The target is a nuclear transport factor 2 family protein from Nocardia: MDQTVTAILGAIEADDWTTFAKLVHPYVHWSESGHITRGRTRVMAMLAGRPHNGDSTPPARAYELRDGQVYRWTS

The starting binder is an antibody Fv: VH: EVQLVQSGAEVKKPGASVKVSCKASGYDFTVYTIHWVRQAPGQGLEWIGGIFPFNGNTIYRRKFQGRVTMTADTSTSTVYMELSSLRSEDTAVYYCARRELSGFDYWGQGTLVTVSS VL: DVQVTQSPSSLSASVGDRVTITCRSSQSLDWGDDINLLSWYLHKPGKAPQLLIYEASTRASGVPDRFSGSGSGTDFTLTISSLQPEDFATYYCMQPYDDIRTFGQGTKVEIK

Binder residues carry the prefix H: or L: for the heavy or light chain, and target residues have none. Numbering is sequential along each chain.

At the site, a target loop bearing Pro26 and Tyr27 meets CDR-H3 and the light chain, while the helical residues Lys22 and Leu23 face the heavy chain. Arg38 and Arg42 form a basic patch opposite CDR-L1. The stretch from Arg66 through Asp67 and Gly68 to Gln69 offers charges and hydrogen bonding groups to both chains. All structures and outcomes here are computed from models of the interface, not measured.

## Mutant 1: H:Leu101Phe

H:Leu101Phe, in CDR-H3, is predicted to impair binding relative to the starting design. The leucine rests against Pro26 and Tyr27. A rigid, larger ring may not fit there, but the mutant cannot be placed reliably on the target, so its contacts are unknown.

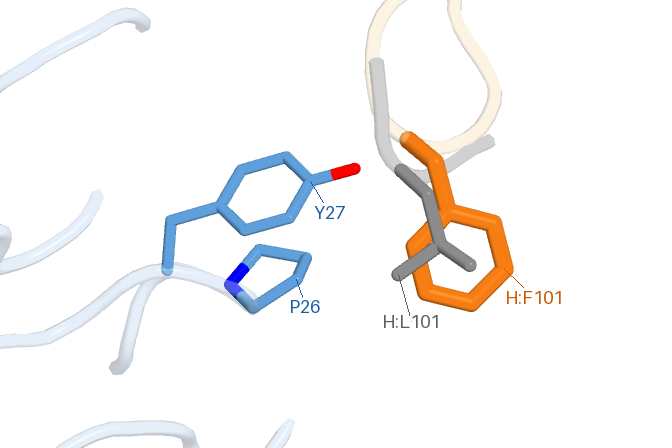
H:Leu101Phe beside Pro26 and Tyr27, with the old side chain in gray, the new one in orange and target residues in blue. In every panel, a dashed line is a polar contact in that particular model; the description keeps to bonds found in a majority of the models.

## Mutant 2: CDR-H1, L2 and L3

Together, H:Thr30Tyr, L:Glu55Arg and L:Tyr97Gln come out far behind in the prediction. The original residues hydrogen bond to Lys22, Tyr27 and Arg66 respectively, the last through its backbone. The mutant has no dependable bound structure. Reversing a charge beside Tyr27 or crowding Lys22 could be costly, but the effects cannot be separated.

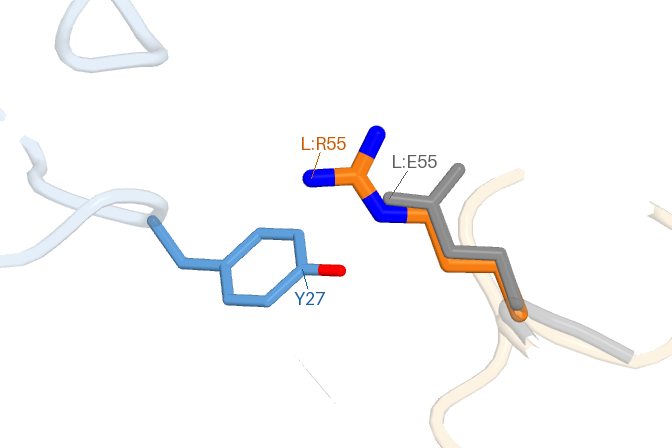
L:Glu55Arg near Tyr27, with the mutant laid onto the earlier design's pose.

## Mutant 3: H:Val31Ala

H:Val31Ala, in CDR-H1, is computed to be strongly favorable and becomes the running best. Valine lies against Lys22, whereas alanine only grazes it. Less contact does not itself explain the gain. Possibly the branched valine crowds a lysine that also engages H:Asp28 and H:Thr30.

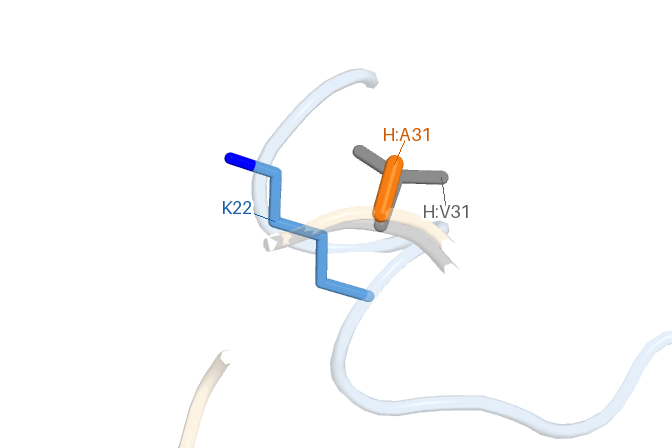
H:Val31Ala next to Lys22.

## Mutant 4: L:Glu55Ser

L:Glu55Ser, in CDR-L2, is predicted to destabilize the complex greatly. Glutamate both hydrogen bonds to Tyr27 and lies against it, and serine keeps only the bond. A hydrogen bond alone therefore seems insufficient, and the reach or charge of glutamate probably matters too.

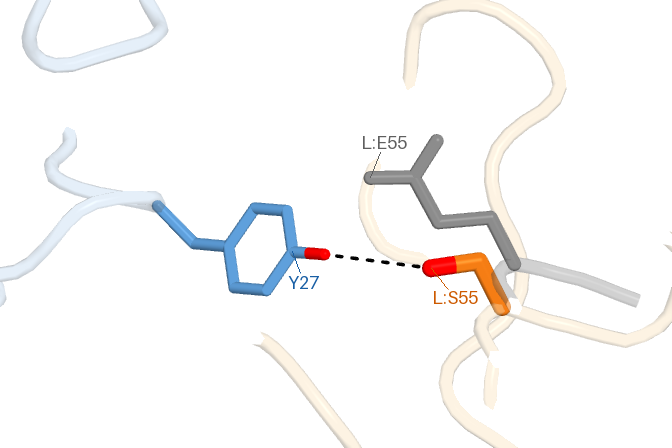
L:Glu55Ser beside Tyr27.

## Mutant 5: CDR-H3 and L1

The combination of H:Leu101Ile, H:Ser102Trp and L:Asp33Glu is far inferior by the score. Isoleucine keeps Pro26 but loses Tyr27. Tryptophan hardly reaches Tyr27, giving up the serine's packing and backbone hydrogen bond, while glutamate preserves the salt bridges to Arg38 and Arg42. The loosened hold on Tyr27 is the likeliest cause, though no mutation is isolated.

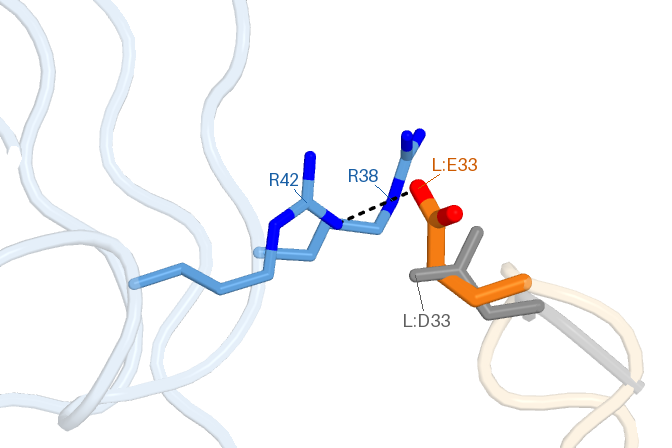
L:Asp33Glu with Arg38 and Arg42.

## Mutant 6: H:Asn57Leu

H:Asn57Leu, in CDR-H2, comes out level with the running best and is not kept. Leucine still touches Gly68 but cannot reproduce the asparagine's hydrogen bond to its backbone. That bond may be worth little, or nonpolar contact may compensate.

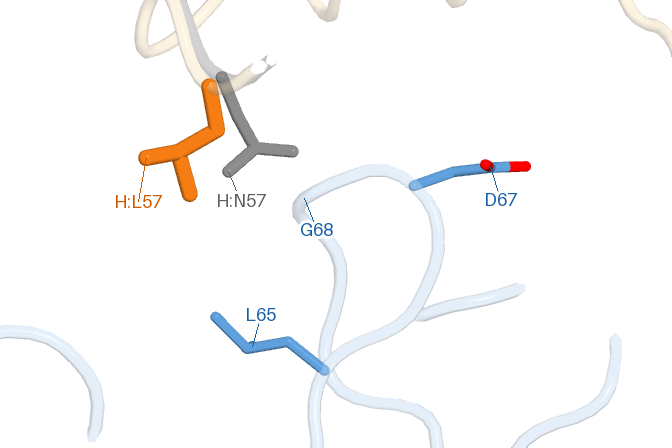
H:Asn57Leu near Leu65, Asp67 and Gly68.

## Mutant 7: L:Leu37Met

L:Leu37Met, in CDR-L1, is computed to be neutral, so leucine stays. Both side chains sit against Tyr27, which suggests that this contact accepts either shape of medium-sized hydrophobic residue.

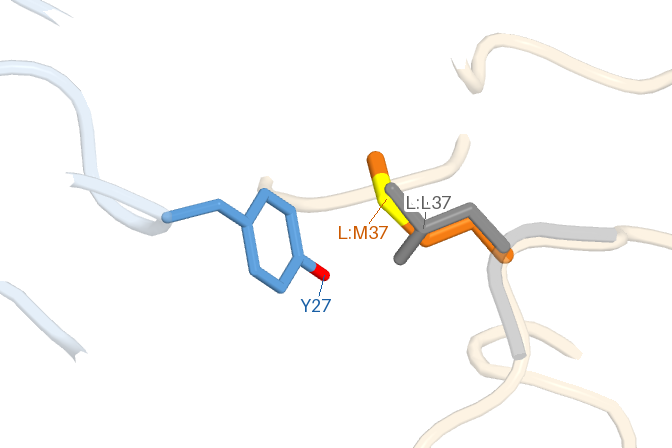
L:Leu37Met beside Tyr27.

## Mutant 8: H:Thr33Asn

H:Thr33Asn, in CDR-H1, is predicted to improve binding and joins H:Ala31 in the running best. Threonine simply rests against Asp67. Asparagine keeps that contact and adds a hydrogen bond to the Asp67 backbone, and H:Arg99 now packs against the same residue. The amide plausibly reaches a partner that the shorter threonine cannot.

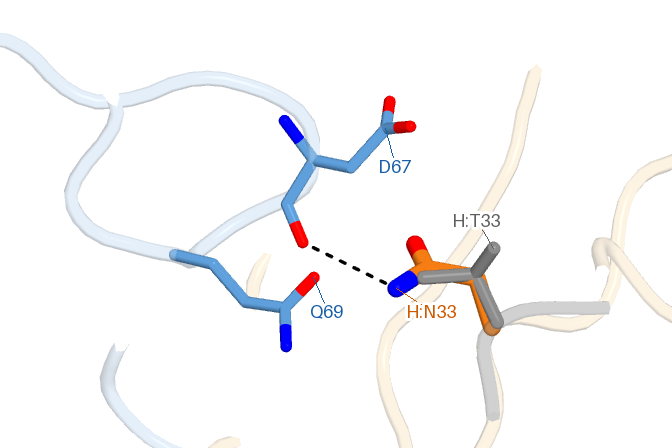
H:Thr33Asn with Asp67 and Gln69.

## Mutant 9: CDR-H3 and L3

H:Glu100Asp, H:Gly103Pro and L:Ile100Pro together come out ahead in the prediction, and all are carried forward. None of these positions touches the target consistently, before or after, but their neighbors shift. H:Ser102 now hydrogen bonds to Tyr27 through its side chain instead of its backbone. Arg66 gains a bond to the L:Pro96 backbone, and its salt bridge passes from L:Asp98 to L:Asp99. H:Arg99 loses its recent packing against Asp67.

Proline restricts the backbone, so the loops may be held in a more suitable shape, although no single mutation can take the credit.

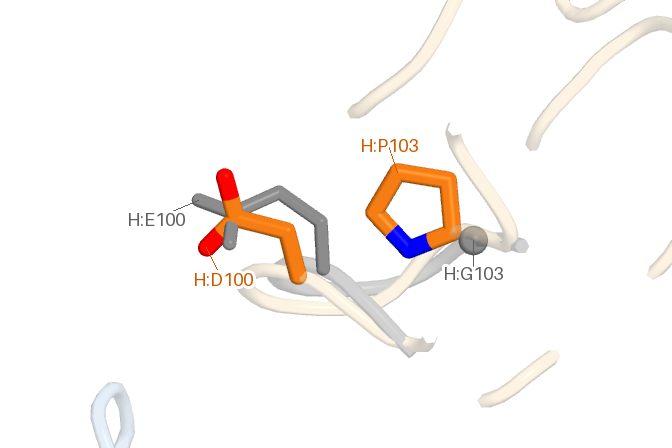
H:Glu100Asp and H:Gly103Pro, with no target residue close enough to be drawn.

## Mutant 10: L:Tyr97Leu

L:Tyr97Leu, in CDR-L3, leaves predicted binding about the same and is not adopted. Either residue hydrogen bonds to Arg66 through its backbone, so the aromatic ring appears dispensable.

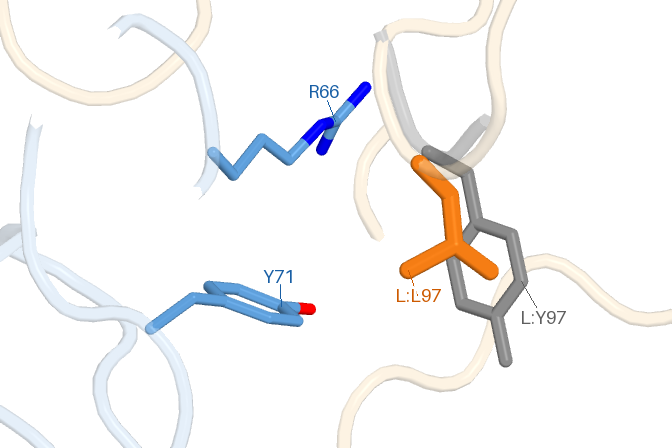
L:Tyr97Leu near Arg66 and Tyr71.

## Mutant 11: CDR-H2, H3 and L1

With H:Phe54Tyr, H:Arg99Lys and L:Gly32Tyr, the mutant is about equal by the score, and the running best stands. H:Tyr54 keeps the contacts with Lys22 and Leu23. H:Lys99 lies against Asp67 and retains that salt bridge, but loses the hydrogen bond to Gln69. L:Tyr32 leans on Arg38, which glycine scarcely reaches, while L:Asp33 loses its bridges to Arg38 and Arg42. Gains and losses may cancel.

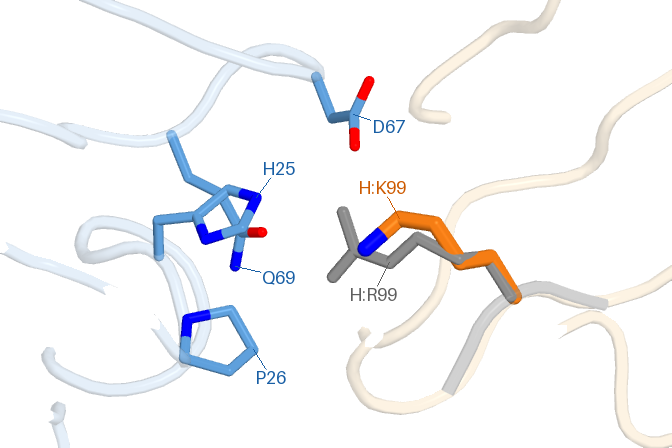
H:Arg99Lys among His25, Pro26, Asp67 and Gln69.

## Mutant 12: H:Asn33Lys

H:Asn33Lys is computed to be strongly unfavorable. Lysine touches Asp67 and Gln69 and hydrogen bonds to the latter, but forms no salt bridge and gives up the bond to the Asp67 backbone. H:Arg99 also loses its bond to Gln69, and H:Phe52 its contact with Gly68. The long cation seems to disturb a site that the arginine already serves.

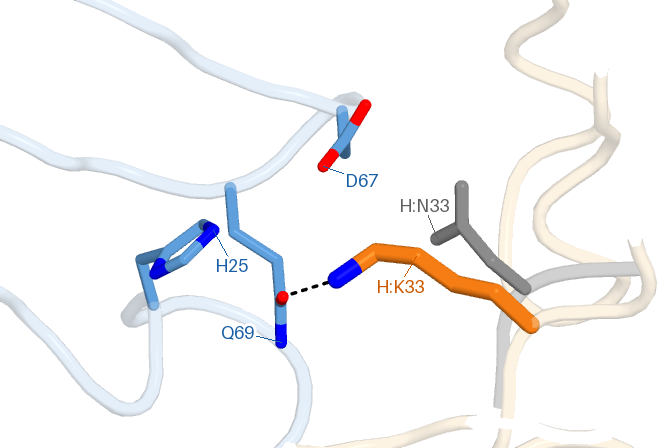
H:Asn33Lys with His25, Asp67 and Gln69.

## Mutant 13: H:Asn33Phe

H:Asn33Phe falls far behind the running best in the prediction. The ring touches Asp67 but cannot hydrogen bond to its backbone, and H:Asn55 loses a bond to the Gly68 backbone. Taken with threonine and lysine, this suggests that the position needs a compact polar group of suitable reach.

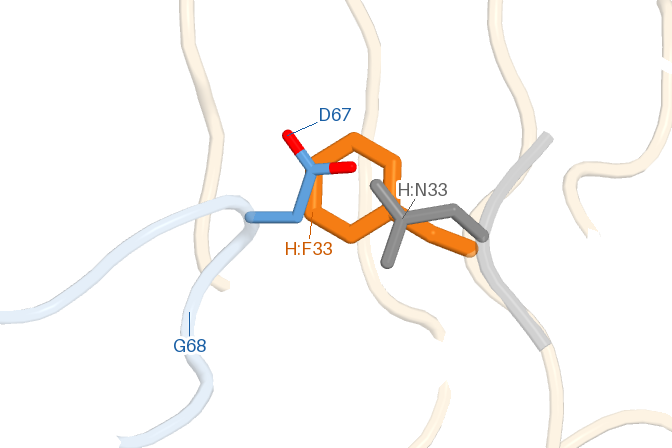
H:Asn33Phe beside Asp67 and Gly68.

## Mutant 14: L:Tyr97Glu

L:Tyr97Glu is predicted to destabilize the complex. Its own backbone bond to Arg66 survives, but the links from L:Pro96 and L:Asp99 to Arg66 disappear, as does the H:Ser102 bond to Tyr27. Since leucine is tolerated here, the likelier problem is added charge in an already acidic loop, rather than loss of the ring.

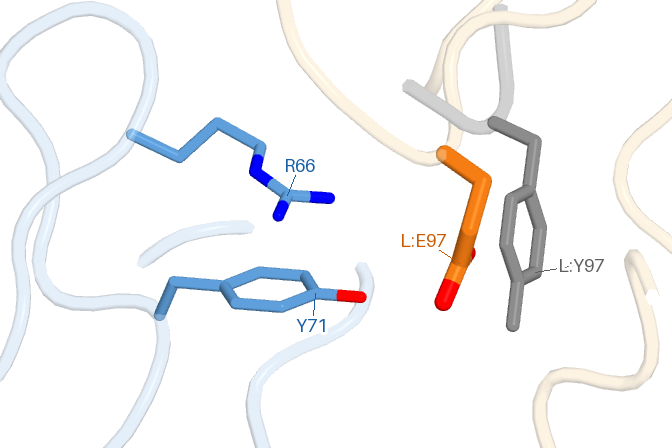
L:Tyr97Glu near Arg66 and Tyr71.

## Mutant 15: L:Asp33Phe

L:Asp33Phe, in CDR-L1, is computed to make no clear difference and is not kept. Salt bridges to Arg38 and Arg42 give way to packing against both, and the L:Trp31 backbone gains a hydrogen bond to Arg38. Aromatic rings sit well against arginine, which may offset the lost charge pairing.

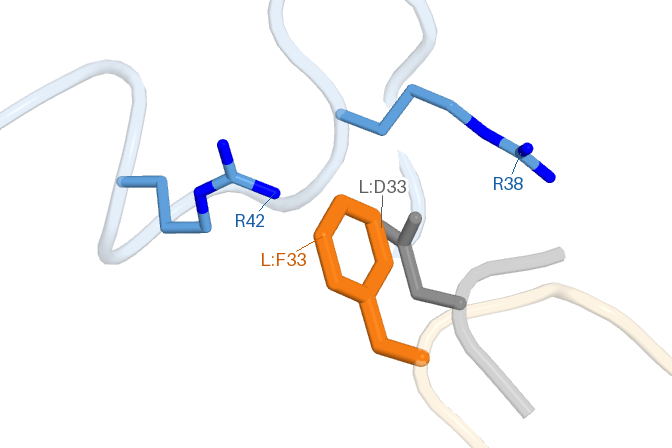
L:Asp33Phe with Arg38 and Arg42.

## Mutant 16: L:Asp33Glu

On its own, L:Asp33Glu comes out even in the prediction, so aspartate remains. The longer acid lies along both arginines but bridges only to Arg42. This points toward the CDR-H3 mutations as the source of the loss in mutant 5, although the background has since changed.

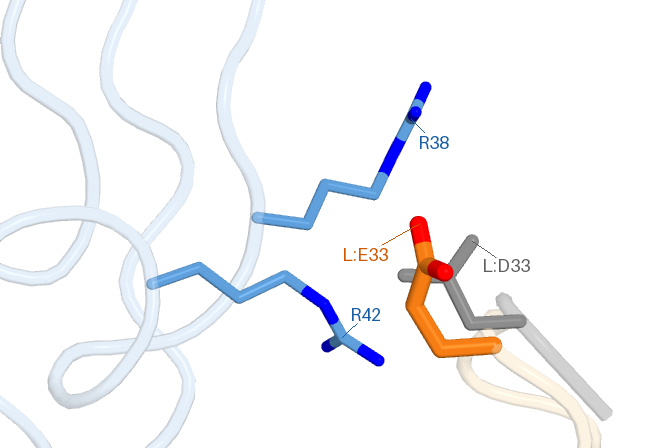
L:Asp33Glu beside Arg38 and Arg42.

## Mutant 17: L:Asp33Tyr

L:Asp33Tyr is neither superior nor inferior by the score, and the running best is unchanged. Like phenylalanine, tyrosine trades the salt bridges for packing against Arg38 and Arg42. L:Trp31 again gains a backbone bond to Arg38, but no longer packs against His29. The basic patch appears to accept acids and rings about equally.

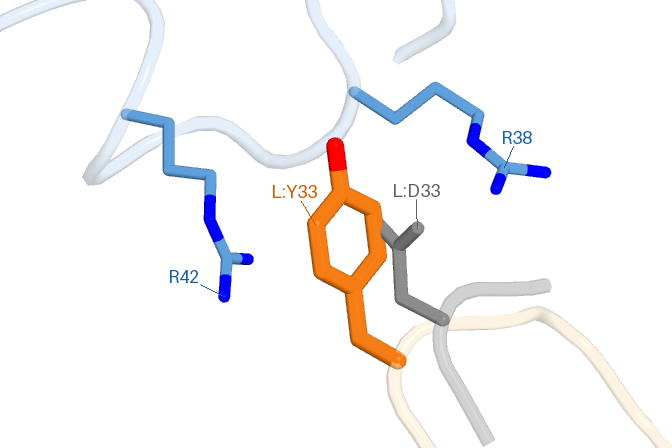
L:Asp33Tyr next to Arg38 and Arg42.

## Mutant 18: CDR-H1, H3 and L3

H:Ala31Trp, H:Ser102Tyr and L:Pro96Asp are together predicted to impair binding severely. Tryptophan puts bulk back against Lys22, and H:Tyr102 loses the serine's hold on Tyr27. L:Asp96 keeps the backbone bond to Arg66 and adds a salt bridge, though L:Tyr97 loses its own bond there. Both heavy chain changes echo earlier patterns, but the blame cannot be divided.

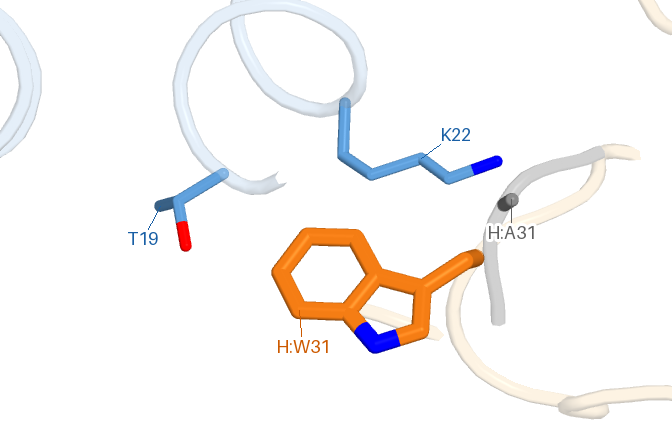
H:Ala31Trp near Thr19 and Lys22.

## The overall best design

Mutant 9 is the overall best and comes out far ahead of the start in the prediction, with a confidently modelled interface. It carries H:Val31Ala, H:Thr33Asn, H:Glu100Asp, H:Gly103Pro and L:Ile100Pro.

Its sequence is: VH: EVQLVQSGAEVKKPGASVKVSCKASGYDFTAYNIHWVRQAPGQGLEWIGGIFPFNGNTIYRRKFQGRVTMTADTSTSTVYMELSSLRSEDTAVYYCARRDLSPFDYWGQGTLVTVSS VL: DVQVTQSPSSLSASVGDRVTITCRSSQSLDWGDDINLLSWYLHKPGKAPQLLIYEASTRASGVPDRFSGSGSGTDFTLTISSLQPEDFATYYCMQPYDDPRTFGQGTKVEIK

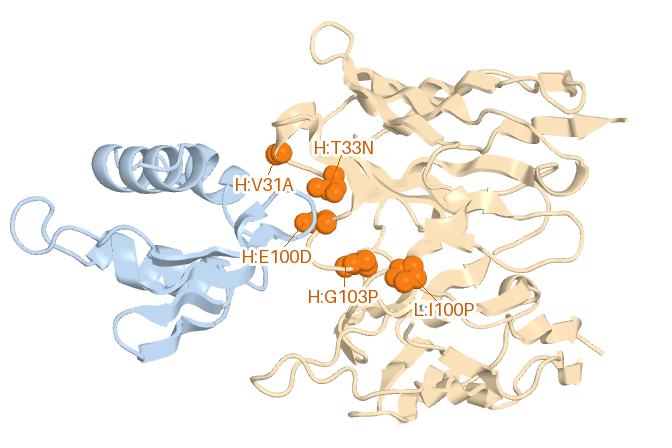
The whole final complex, with the target in pale blue, the binder in pale orange and the side chains that differ from the start as orange spheres.

## What this target wants

The predictions favor a close fit around Tyr27, supplied by leucine at H:101, a small polar serine at H:102, glutamate at L:55 and a medium hydrophobic residue at L:37. L:Trp31 also contacts this loop, though it is never varied. At Lys22 they favor a small residue at H:31, alongside the polar H:Asp28 and H:Thr30 and the rings at H:52 and H:54.

Along Arg66 to Gln69, the favored arrangement has asparagine at H:33 bonding to the target backbone, H:Arg99 and L:Arg101 pairing with Asp67, and L:Asp99 and the CDR-L3 backbone holding Arg66. Prolines at H:103 and L:100 with aspartate at H:100 are favored as a set. There is latitude at L:33, which takes acids or aromatics, and at H:57 and L:97, which both accept leucine.

The predictions argue against lysine or phenylalanine at H:33, serine at L:55, an acid at L:97 and phenylalanine at H:101. Large aromatics at H:31 and H:102 also look best avoided, although they appear only in combination with other mutations.